Nanobody variants against the selenium metabolism protein YedF

This site on bacterial YedF poses a mixed chemical problem. Nonpolar side chains on its strands lie close to charged ones on a helix and a loop, so a binder must cover greasy surface without leaving polar groups buried and unpaired.

Target sequence: MNNVVDARGLSCPLPVLKAKEAIEKGDEKIEVLVDNNTALENVTRLAKSKGFAVVHQKSVEGDWQIFISREKS

Starting nanobody (VHH): DVQLVESGGGLVQAGGSLRLSCAASGFTFSDYNMYWGRQAPGKGREWVSGISERGSFAMYADSVKGRFTISRDNAKNTLYLQMNNLKPEDTALYYCAREKSTYSPEYYWGQGTQVTVSS

Co-folded model of the target and the binder:
């Protein structure tokens, strides 16, 4: 809940960089907000490359919510 | 070919339950997130729920949280949606969806199964 990264309105590469910072802090669950498909794709690619599960949904405002959770093996 | 075939819809009274199934074929089911979406009459398609490739992580739209449960059986290539305490506003054509790639918000959609909740 407290690990929300609001990257709406930011141009590339800022959404990915902010998501990377949150992942590197060691958070187990992260939510990232973006407002375009390219940012969604790039944040998803980053998180999956680090071994996280990534699920998304449209927000109430029509932006993307990206839910990132460490996958247990 | 990617095929997604939904079933389990029907007419139910408010407060009732339904379980939707989506039979998947033509791809390695366990490699992809899966989603349920719905489209009510006169509205656009909205996201309902999503589940990670291994089923370890699931998320829900606020309007269905606590009432709906998404699950998957990767051995049977089947996605499920358990819908409890149904309300008239849940009336919609429900679609199973696979992301077109593991990174993209584009989807292959099934043909849908109708859920009608009477008051």
């Amino acid at each position: 809940m407290n690990n929300v990264v609001d990257a709406r309105g930011l141009s590339c590469p800022l959404p990915v960089l902010k998501a990377k910072e949150a992942i590197e802090k060691g958070d187990e669950k992260i939510e990232v907000l973006v407002d375009n498909n390219t940012a969604l794709e790039n944040v998803t690619r980053l998180a999956k490359s680090k071994g996280f599960a990534v699920v998304h949904q449209k927000s109430v405002e029509g932006d993307w919510q990206i839910f990132i959770s460490r996958e247990k093996s | 070919d990617v095929q997604l075939v939904e079933s389990g819809g029907g007419l139910v009274q408010a407060g009732g339950s339904l379980r939707l199934s989506c039979a998947a074929s033509g791809f390695t089911f366990s490699d992809y997130n899966m989603y349920w979406g719905r489209q009510a009459p006169g509205k656009g398609r909205e996201w309902v729920s999503g589940i990670s490739e291994r089923g370890s992580f699931a998320m829900y739209a606020d309007s269905v949280k606590g009432r709906f449960t998404i699950s998957r059986d990767n051995a049977k290539n089947t996605l499920y949606l358990q819908m409890n305490n149904l309300k008239p506003e849940d009336t919609a054509l429900y679609y199973c969806a696979r992301e077109k790639s593991t990174y993209s918000p584009e989807y292959y959609w099934g043909q849908g199964t109708q859920v009608t909740v009477s008051s």

Every structure and effect on binding here is computed, not measured. Numbering is sequential along each chain, not an antibody scheme. Each mutant is made from, and compared with, the template, the best design so far. Swapped residues are always the binder's, and CDR1 to CDR3 are its binding loops.

1. What does Phe57 to Leu do in CDR2, where the ring lies against target Val55, Phe67 and Ser69? Result: The mutant ranks better and becomes the template. Leucine keeps these partners and adds target Ala53 and Val54, probably because it fits the strands more closely than a flat ring.

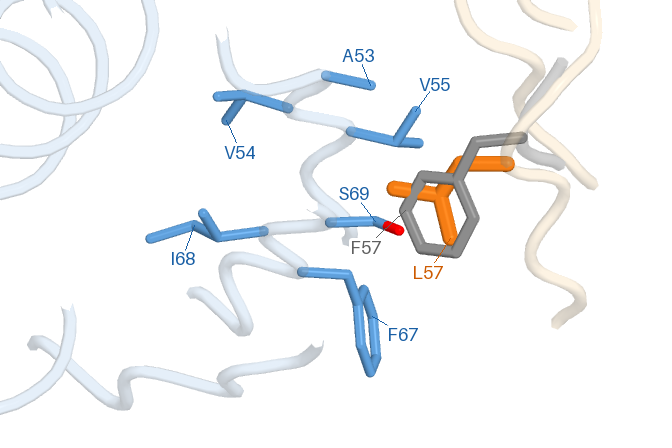
Phe57 to Leu near target Val55, Phe67 and Ser69, with the old side chain gray, the new one orange and target residues blue. Dashes in these pictures mark polar contacts in a single prediction; only those that persist from model to model count as bonds in the text.

2. How do Met59 to Ile, Tyr103 to His and Pro105 to Tyr fare together? Met59 in CDR2 touches target Val55 and Phe67. In CDR3, Tyr103 meets target Glu41 and Arg45, and Pro105 meets Asn37, Leu40, Glu41 and Trp64. Result: The predicted effect is positive, and all three are kept. Ile59 adds target His56 and Gln57, His103 touches Thr44 and hydrogen-bonds to Arg45, and Tyr105 gives up Leu40. No single swap can be credited.

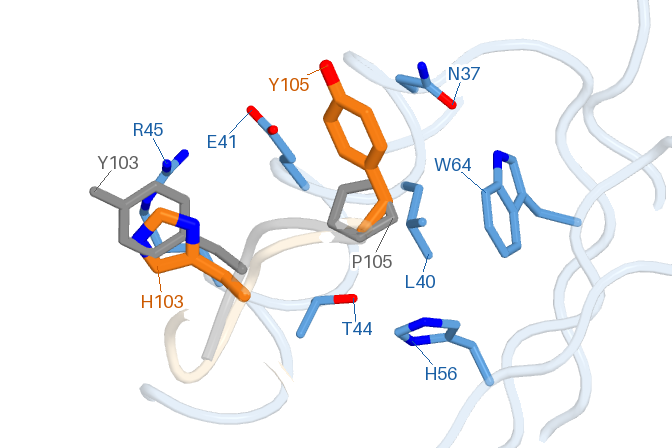
Pro105 to Tyr and Tyr103 to His, with target Glu41, Arg45 and Trp64.

3. What about the reversal Tyr105 to Pro, where tyrosine rests on target Asn37, Glu41 and Trp64? Result: It is predicted to be tolerated, and the template stays. Proline keeps those contacts and regains target Leu40. The preceding gain therefore probably comes from Ile59, His103 or both.

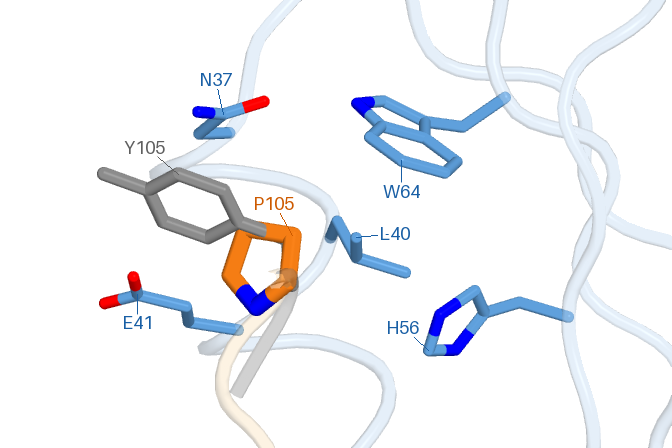
Tyr105 to Pro beside target Asn37, Leu40 and Trp64.

4. What follows from Tyr35 to His, Ser52 to Asn and Ile59 to Leu? Tyr35 in CDR1 leans on target Val55 and His56, Ser52 grazes Ala53 and Val55, and Ile59 covers Val55, His56, Gln57 and Phe67. Result: The mutant underperforms in silico. Asn52 settles against target Ala53, but His35 hardly reaches its partners and Leu59 loses Gln57. Looser strand packing may be responsible.

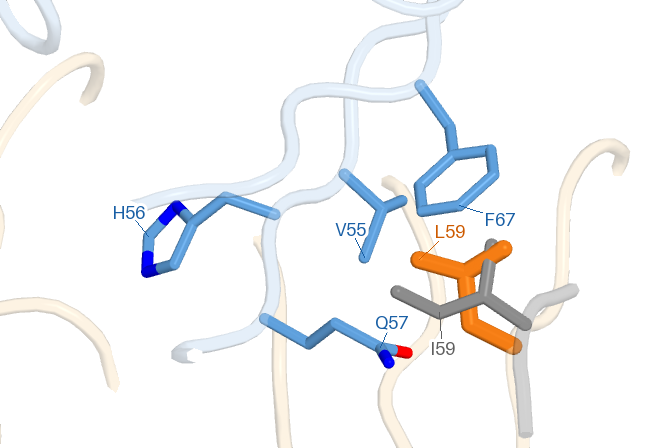
Ile59 to Leu with target Val55, Gln57 and Phe67.

5. Does Tyr107 to Trp matter, given this CDR3 tyrosine's hydrogen bond to target His56? Result: The ranking is about level, and the swap is not kept. Tryptophan lies against target His56 and Trp64, perhaps offsetting the loss of that bond and of binder Glu99's salt bridge to target Lys48.

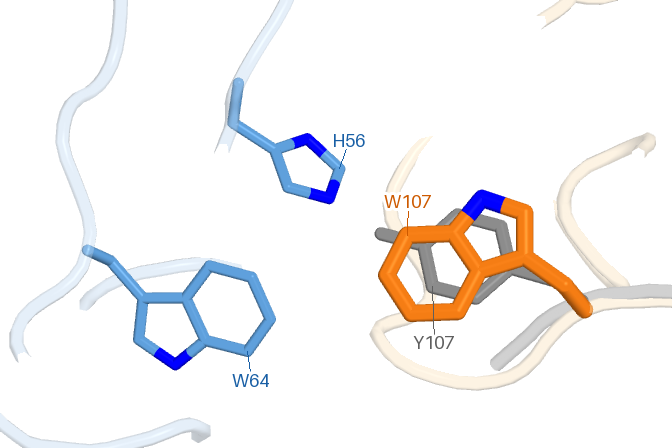
Tyr107 to Trp beside target His56 and Trp64.

6. What happens with Ile59 to Tyr, amid target Val55, His56, Gln57 and Phe67? Result: It is predicted to be severely damaging. Tyrosine retains only Gln57 and Phe67, and binder Tyr35 also loses target Val55. The ring seems too bulky for this spot.

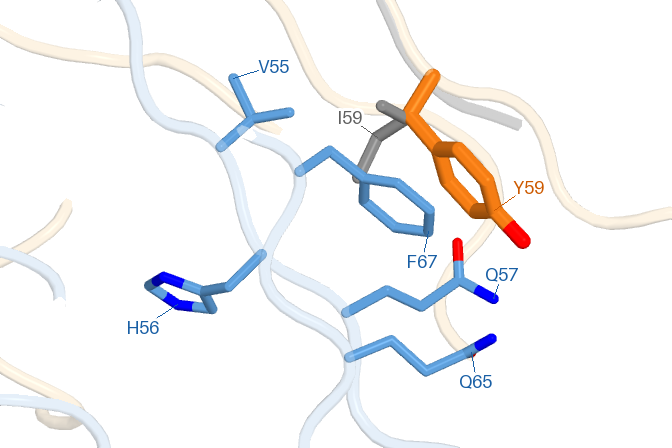
Ile59 to Tyr with target Val55, Gln57 and Phe67.

7. How does Tyr105 to Ser fare, replacing the ring against target Asn37, Glu41 and Trp64? Result: The predicted effect is neutral, so tyrosine stays. Serine loses Trp64 but hydrogen-bonds to Glu41 through both side chain and backbone, apparently an even trade.

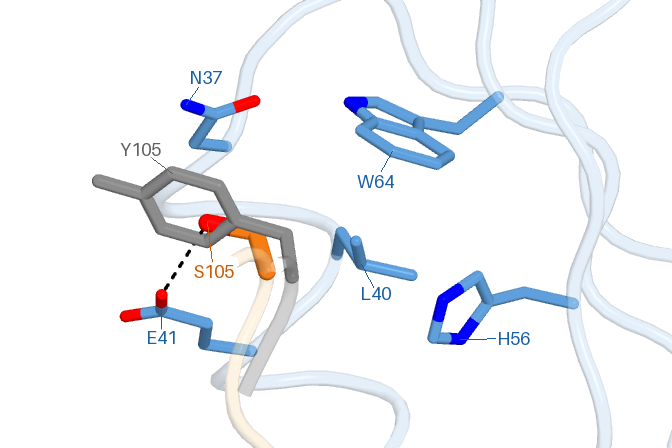
Tyr105 to Ser near target Asn37, Glu41 and Trp64.

8. What does Asn33 to Thr do in CDR1, where asparagine hydrogen-bonds to the backbone of target Val54? Result: It is expected to enhance affinity and joins the template. Threonine keeps that bond, adds one to target Lys48 and touches Val55. Its hydroxyl and methyl groups likely suit this border between polar and nonpolar surface.

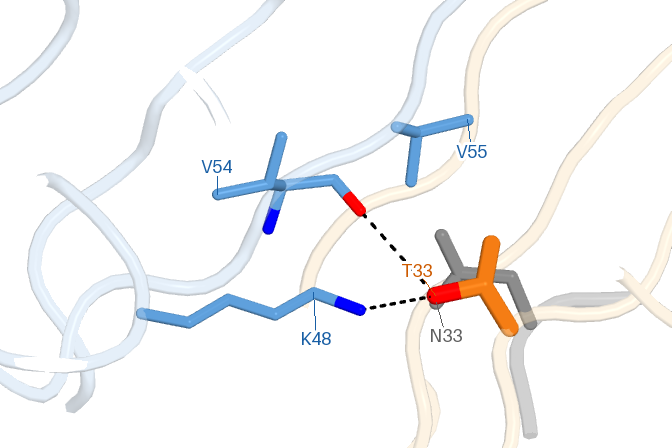
Asn33 to Thr with target Lys48, Val54 and Val55.

9. How does Ile59 to Tyr behave on this template, where isoleucine contacts target Val55, Gln57 and Phe67? Result: The mutant ranks worse. Tyrosine gains a hydrogen bond to Gln57 but again loses Val55, suggesting that the nonpolar fit matters more.

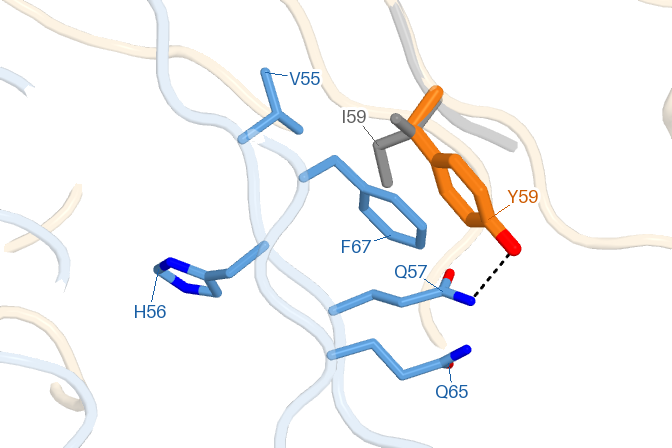
Ile59 to Tyr among target Val55, His56, Gln57 and Phe67.

10. What comes of Ile51 to Val, Glu99 to Asp and Tyr107 to Trp? Ile51 skims target Val55, Glu99 in CDR3 pairs with Lys48, and Tyr107 touches and hydrogen-bonds to His56. Result: The predicted effect is strongly negative. Val51 remains marginal, Asp99 has no stable partner and Trp107 only grazes target His56. Aspartate may be too short for the salt bridge, though that swap is not tested alone.

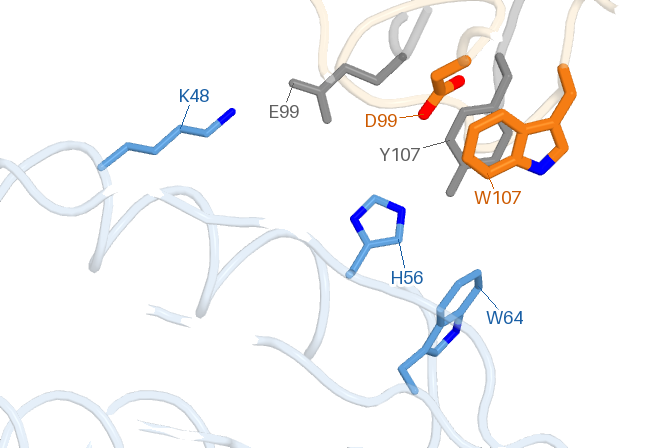
Tyr107 to Trp and Glu99 to Asp, with target Lys48, His56 and Trp64.

11. What about Ser56 to Ile, Leu57 to Ile and Tyr107 to Ile? Ser56 and Tyr107 hydrogen-bond to target Glu71 and His56 respectively, while Leu57 spans Ala53 to Val55 and Phe67 to Ser69. Result: The mutant ranks far worse. It cannot be placed reliably on the target, so no contacts explain the drop, although removing both hydroxyls plausibly contributes.

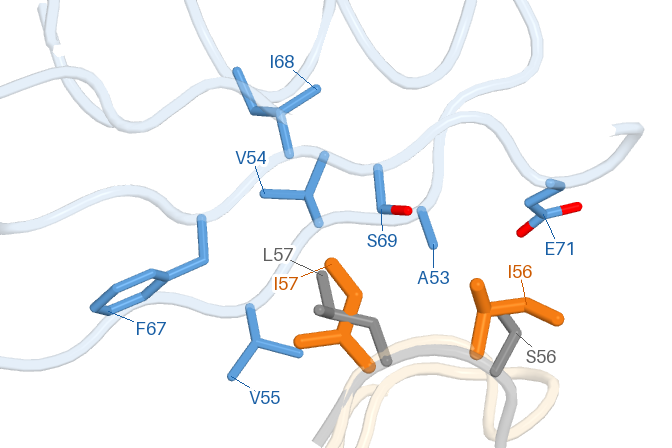
Leu57 to Ile and Ser56 to Ile, with target Val55, Phe67 and Glu71.

12. What does Tyr35 to Thr change, where tyrosine covers target Val55 and His56 and hydrogen-bonds to the latter's backbone and side chain? Result: It is expected to reduce affinity. Threonine makes no lasting contact, probably for lack of reach, and new CDR3 contacts with the target helix do not compensate.

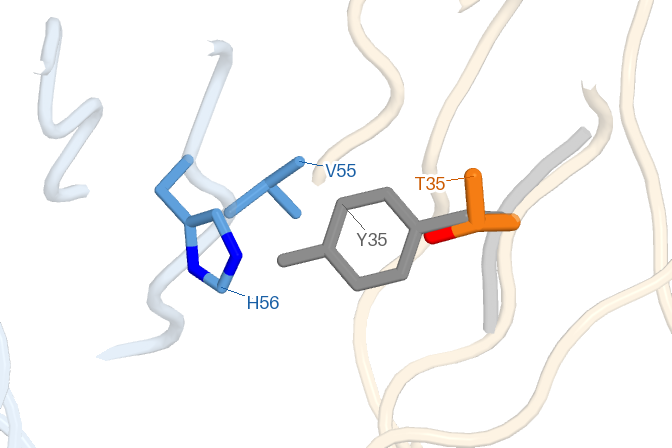
Tyr35 to Thr beside target Val55 and His56.

13. How do Arg54 to Tyr, Ser56 to Thr and Tyr107 to Met perform? Arg54 in CDR2 brushes target Glu71, Ser56 hydrogen-bonds to it, and Tyr107 bonds to His56. Result: Together they underperform in silico. Thr56 keeps its bond, Tyr54 stays peripheral and Met107 scarcely meets target His56. That lost contact may contribute, but the swaps are not separated here.

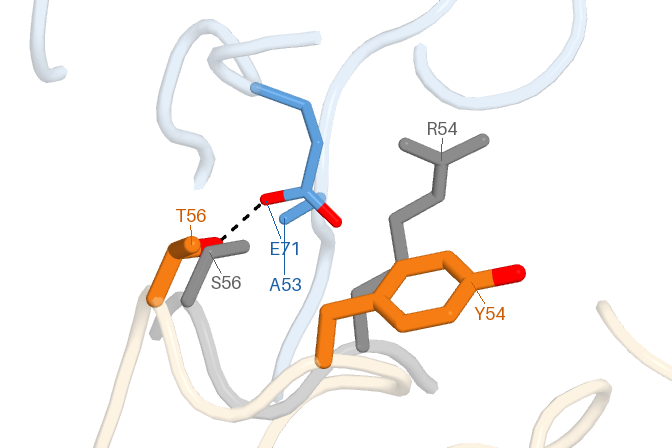
Ser56 to Thr and Arg54 to Tyr, with target Ala53 and Glu71.

14. What is the effect of Ile51 to Leu, Glu99 to Arg and Ser104 to Trp? Ile51 grazes target Val55, Glu99 pairs with Lys48, and the Ser104 backbone hydrogen-bonds to His56. Result: The set is predicted to be damaging. Leu51 changes little and Trp104 spreads over target Glu41, Thr44, Arg45 and Lys48, but Arg99 finds no steady partner. A positive charge near target Lys48 may outweigh the added packing.

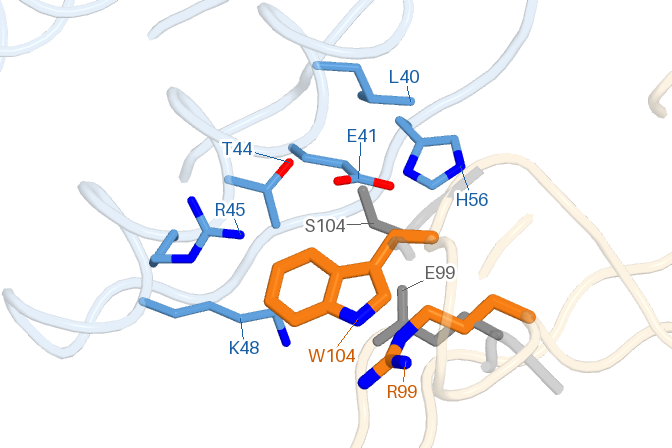
Ser104 to Trp and Glu99 to Arg, with target Glu41, Arg45 and Lys48.

15. What happens with Thr33 to Ile, Gly50 to Ala and Glu99 to Arg? Thr33 bonds to target Lys48 and Val54, Gly50 skims Val55, and Glu99 pairs with Lys48. Result: The predicted effect is negative. Ile33 rests on target Val55 and His56, Ala50 stays marginal, and Arg99 reaches Asn37, His56 and Trp64. Depriving target Lys48 of these partners is a possible cause.

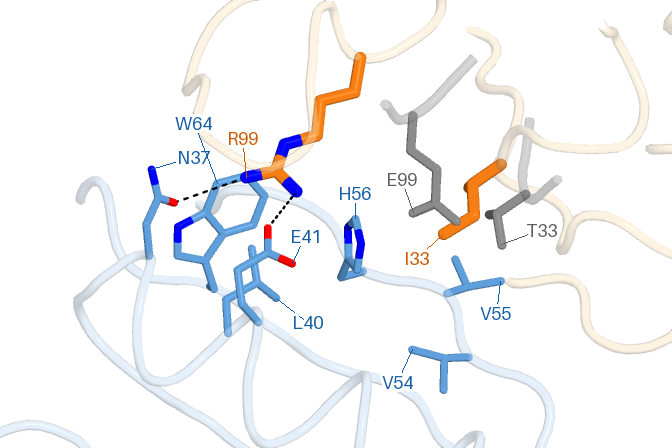
Thr33 to Ile and Glu99 to Arg, with target Asn37, Val55, His56 and Trp64.

16. How does Tyr105 to Met compare, with the ring now against target Asn37 and Trp64? Result: It ranks worse. Methionine keeps both and adds Leu40, so its own contacts do not explain this. Elsewhere, binder Thr33 and Leu57 lose target Lys48 and Ile68, respectively.

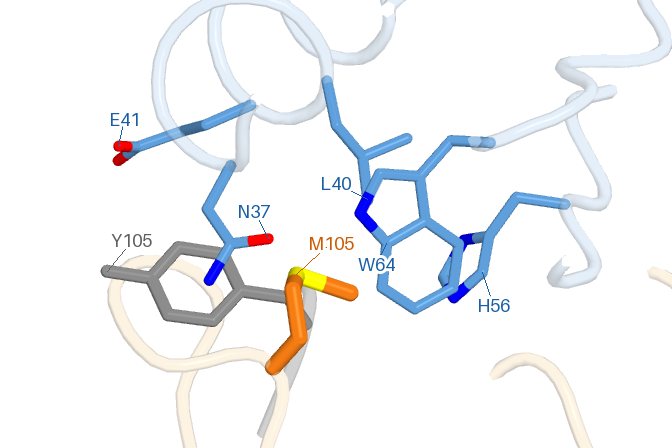
Tyr105 to Met near target Asn37, Leu40 and Trp64.

17. What does Glu53 to Gln do in CDR2, where glutamate forms a salt bridge with target Lys48? Result: Affinity is expected to fall. Glutamine only brushes Lys48 and the nearby strand. Since the two side chains are similar in size, the charge is probably what counts.

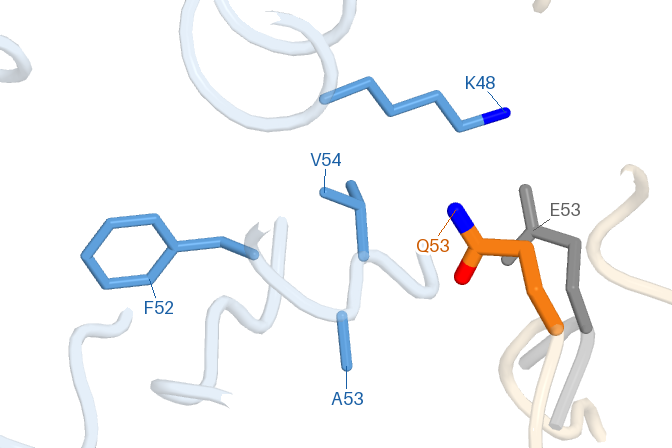
Glu53 to Gln with target Lys48, Phe52, Ala53 and Val54.

18. What about Arg54 to Tyr alone, where arginine only just reaches target Glu71? Result: The mutant underperforms in silico. Tyrosine has no persistent partner. The contacts explain little, though longer-range attraction to Glu71 may be lost.

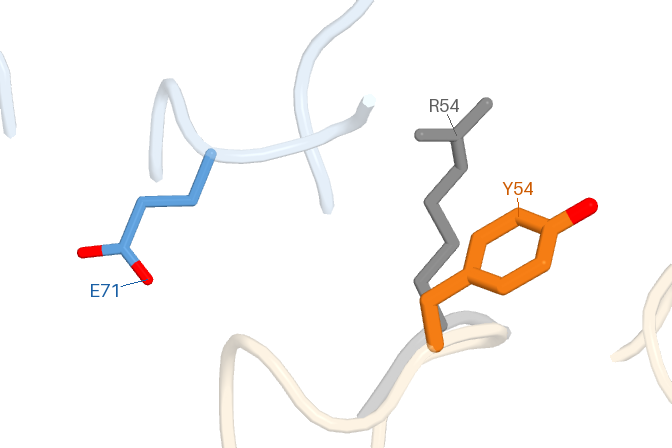
Arg54 to Tyr with target Glu71.

19. Does Leu57 to Ile matter, where leucine spans target Ala53 to Val55 and Phe67 to Ser69? Result: It is predicted to be damaging. Isoleucine touches the same residues, but binder Thr33 loses its bond to target Lys48. Branching nearer the backbone may subtly shift the fit.

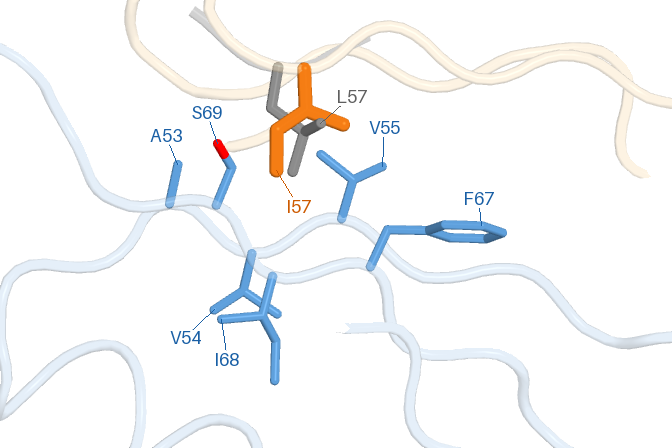
Leu57 to Ile against target Val55, Phe67 and Ser69.

The best design overall is mutant 8, carrying Asn33 to Thr, Phe57 to Leu, Met59 to Ile, Tyr103 to His and Pro105 to Tyr. It ranks far better than the start, and its interface is predicted with moderate confidence.

Final sequence: DVQLVESGGGLVQAGGSLRLSCAASGFTFSDYTMYWGRQAPGKGREWVSGISERGSLAIYADSVKGRFTISRDNAKNTLYLQMNNLKPEDTALYYCAREKSTHSYEYYWGQGTQVTVSS

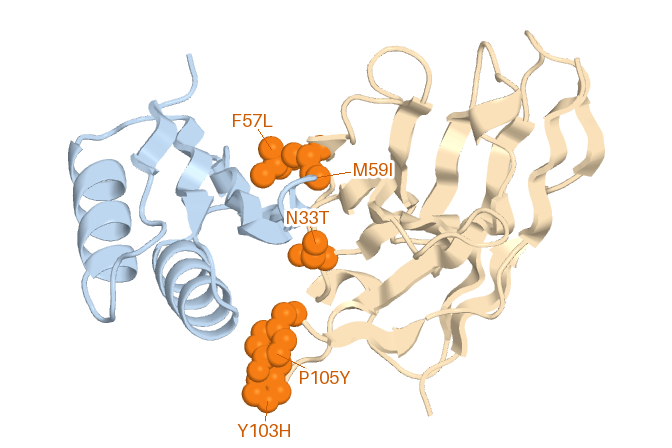
The final complex, with the target pale blue, the binder pale orange and side chains that differ from the start as orange spheres.

What does this target want from a binder? The predictions favor closely fitting aliphatic side chains over target Val55 and Phe67: leucine at binder position 57 and isoleucine at 59. Beside them, they favor a small hydroxyl-bearing threonine at 33 and a tyrosine at 35 long enough to reach target His56, which binder Tyr107 also engages. Target Lys48 is best met by binder Glu53 and probably Glu99, although the latter is changed only in combinations. Binder Arg54 and Ser56 are worth keeping near target Glu71.

Position 105 is more permissive, accepting tyrosine, proline or serine, though methionine ranks worse. The predictions also disfavor phenylalanine or isoleucine at 57, tyrosine at 54 or 59, a short side chain at 35, and removal of the negative charge facing target Lys48.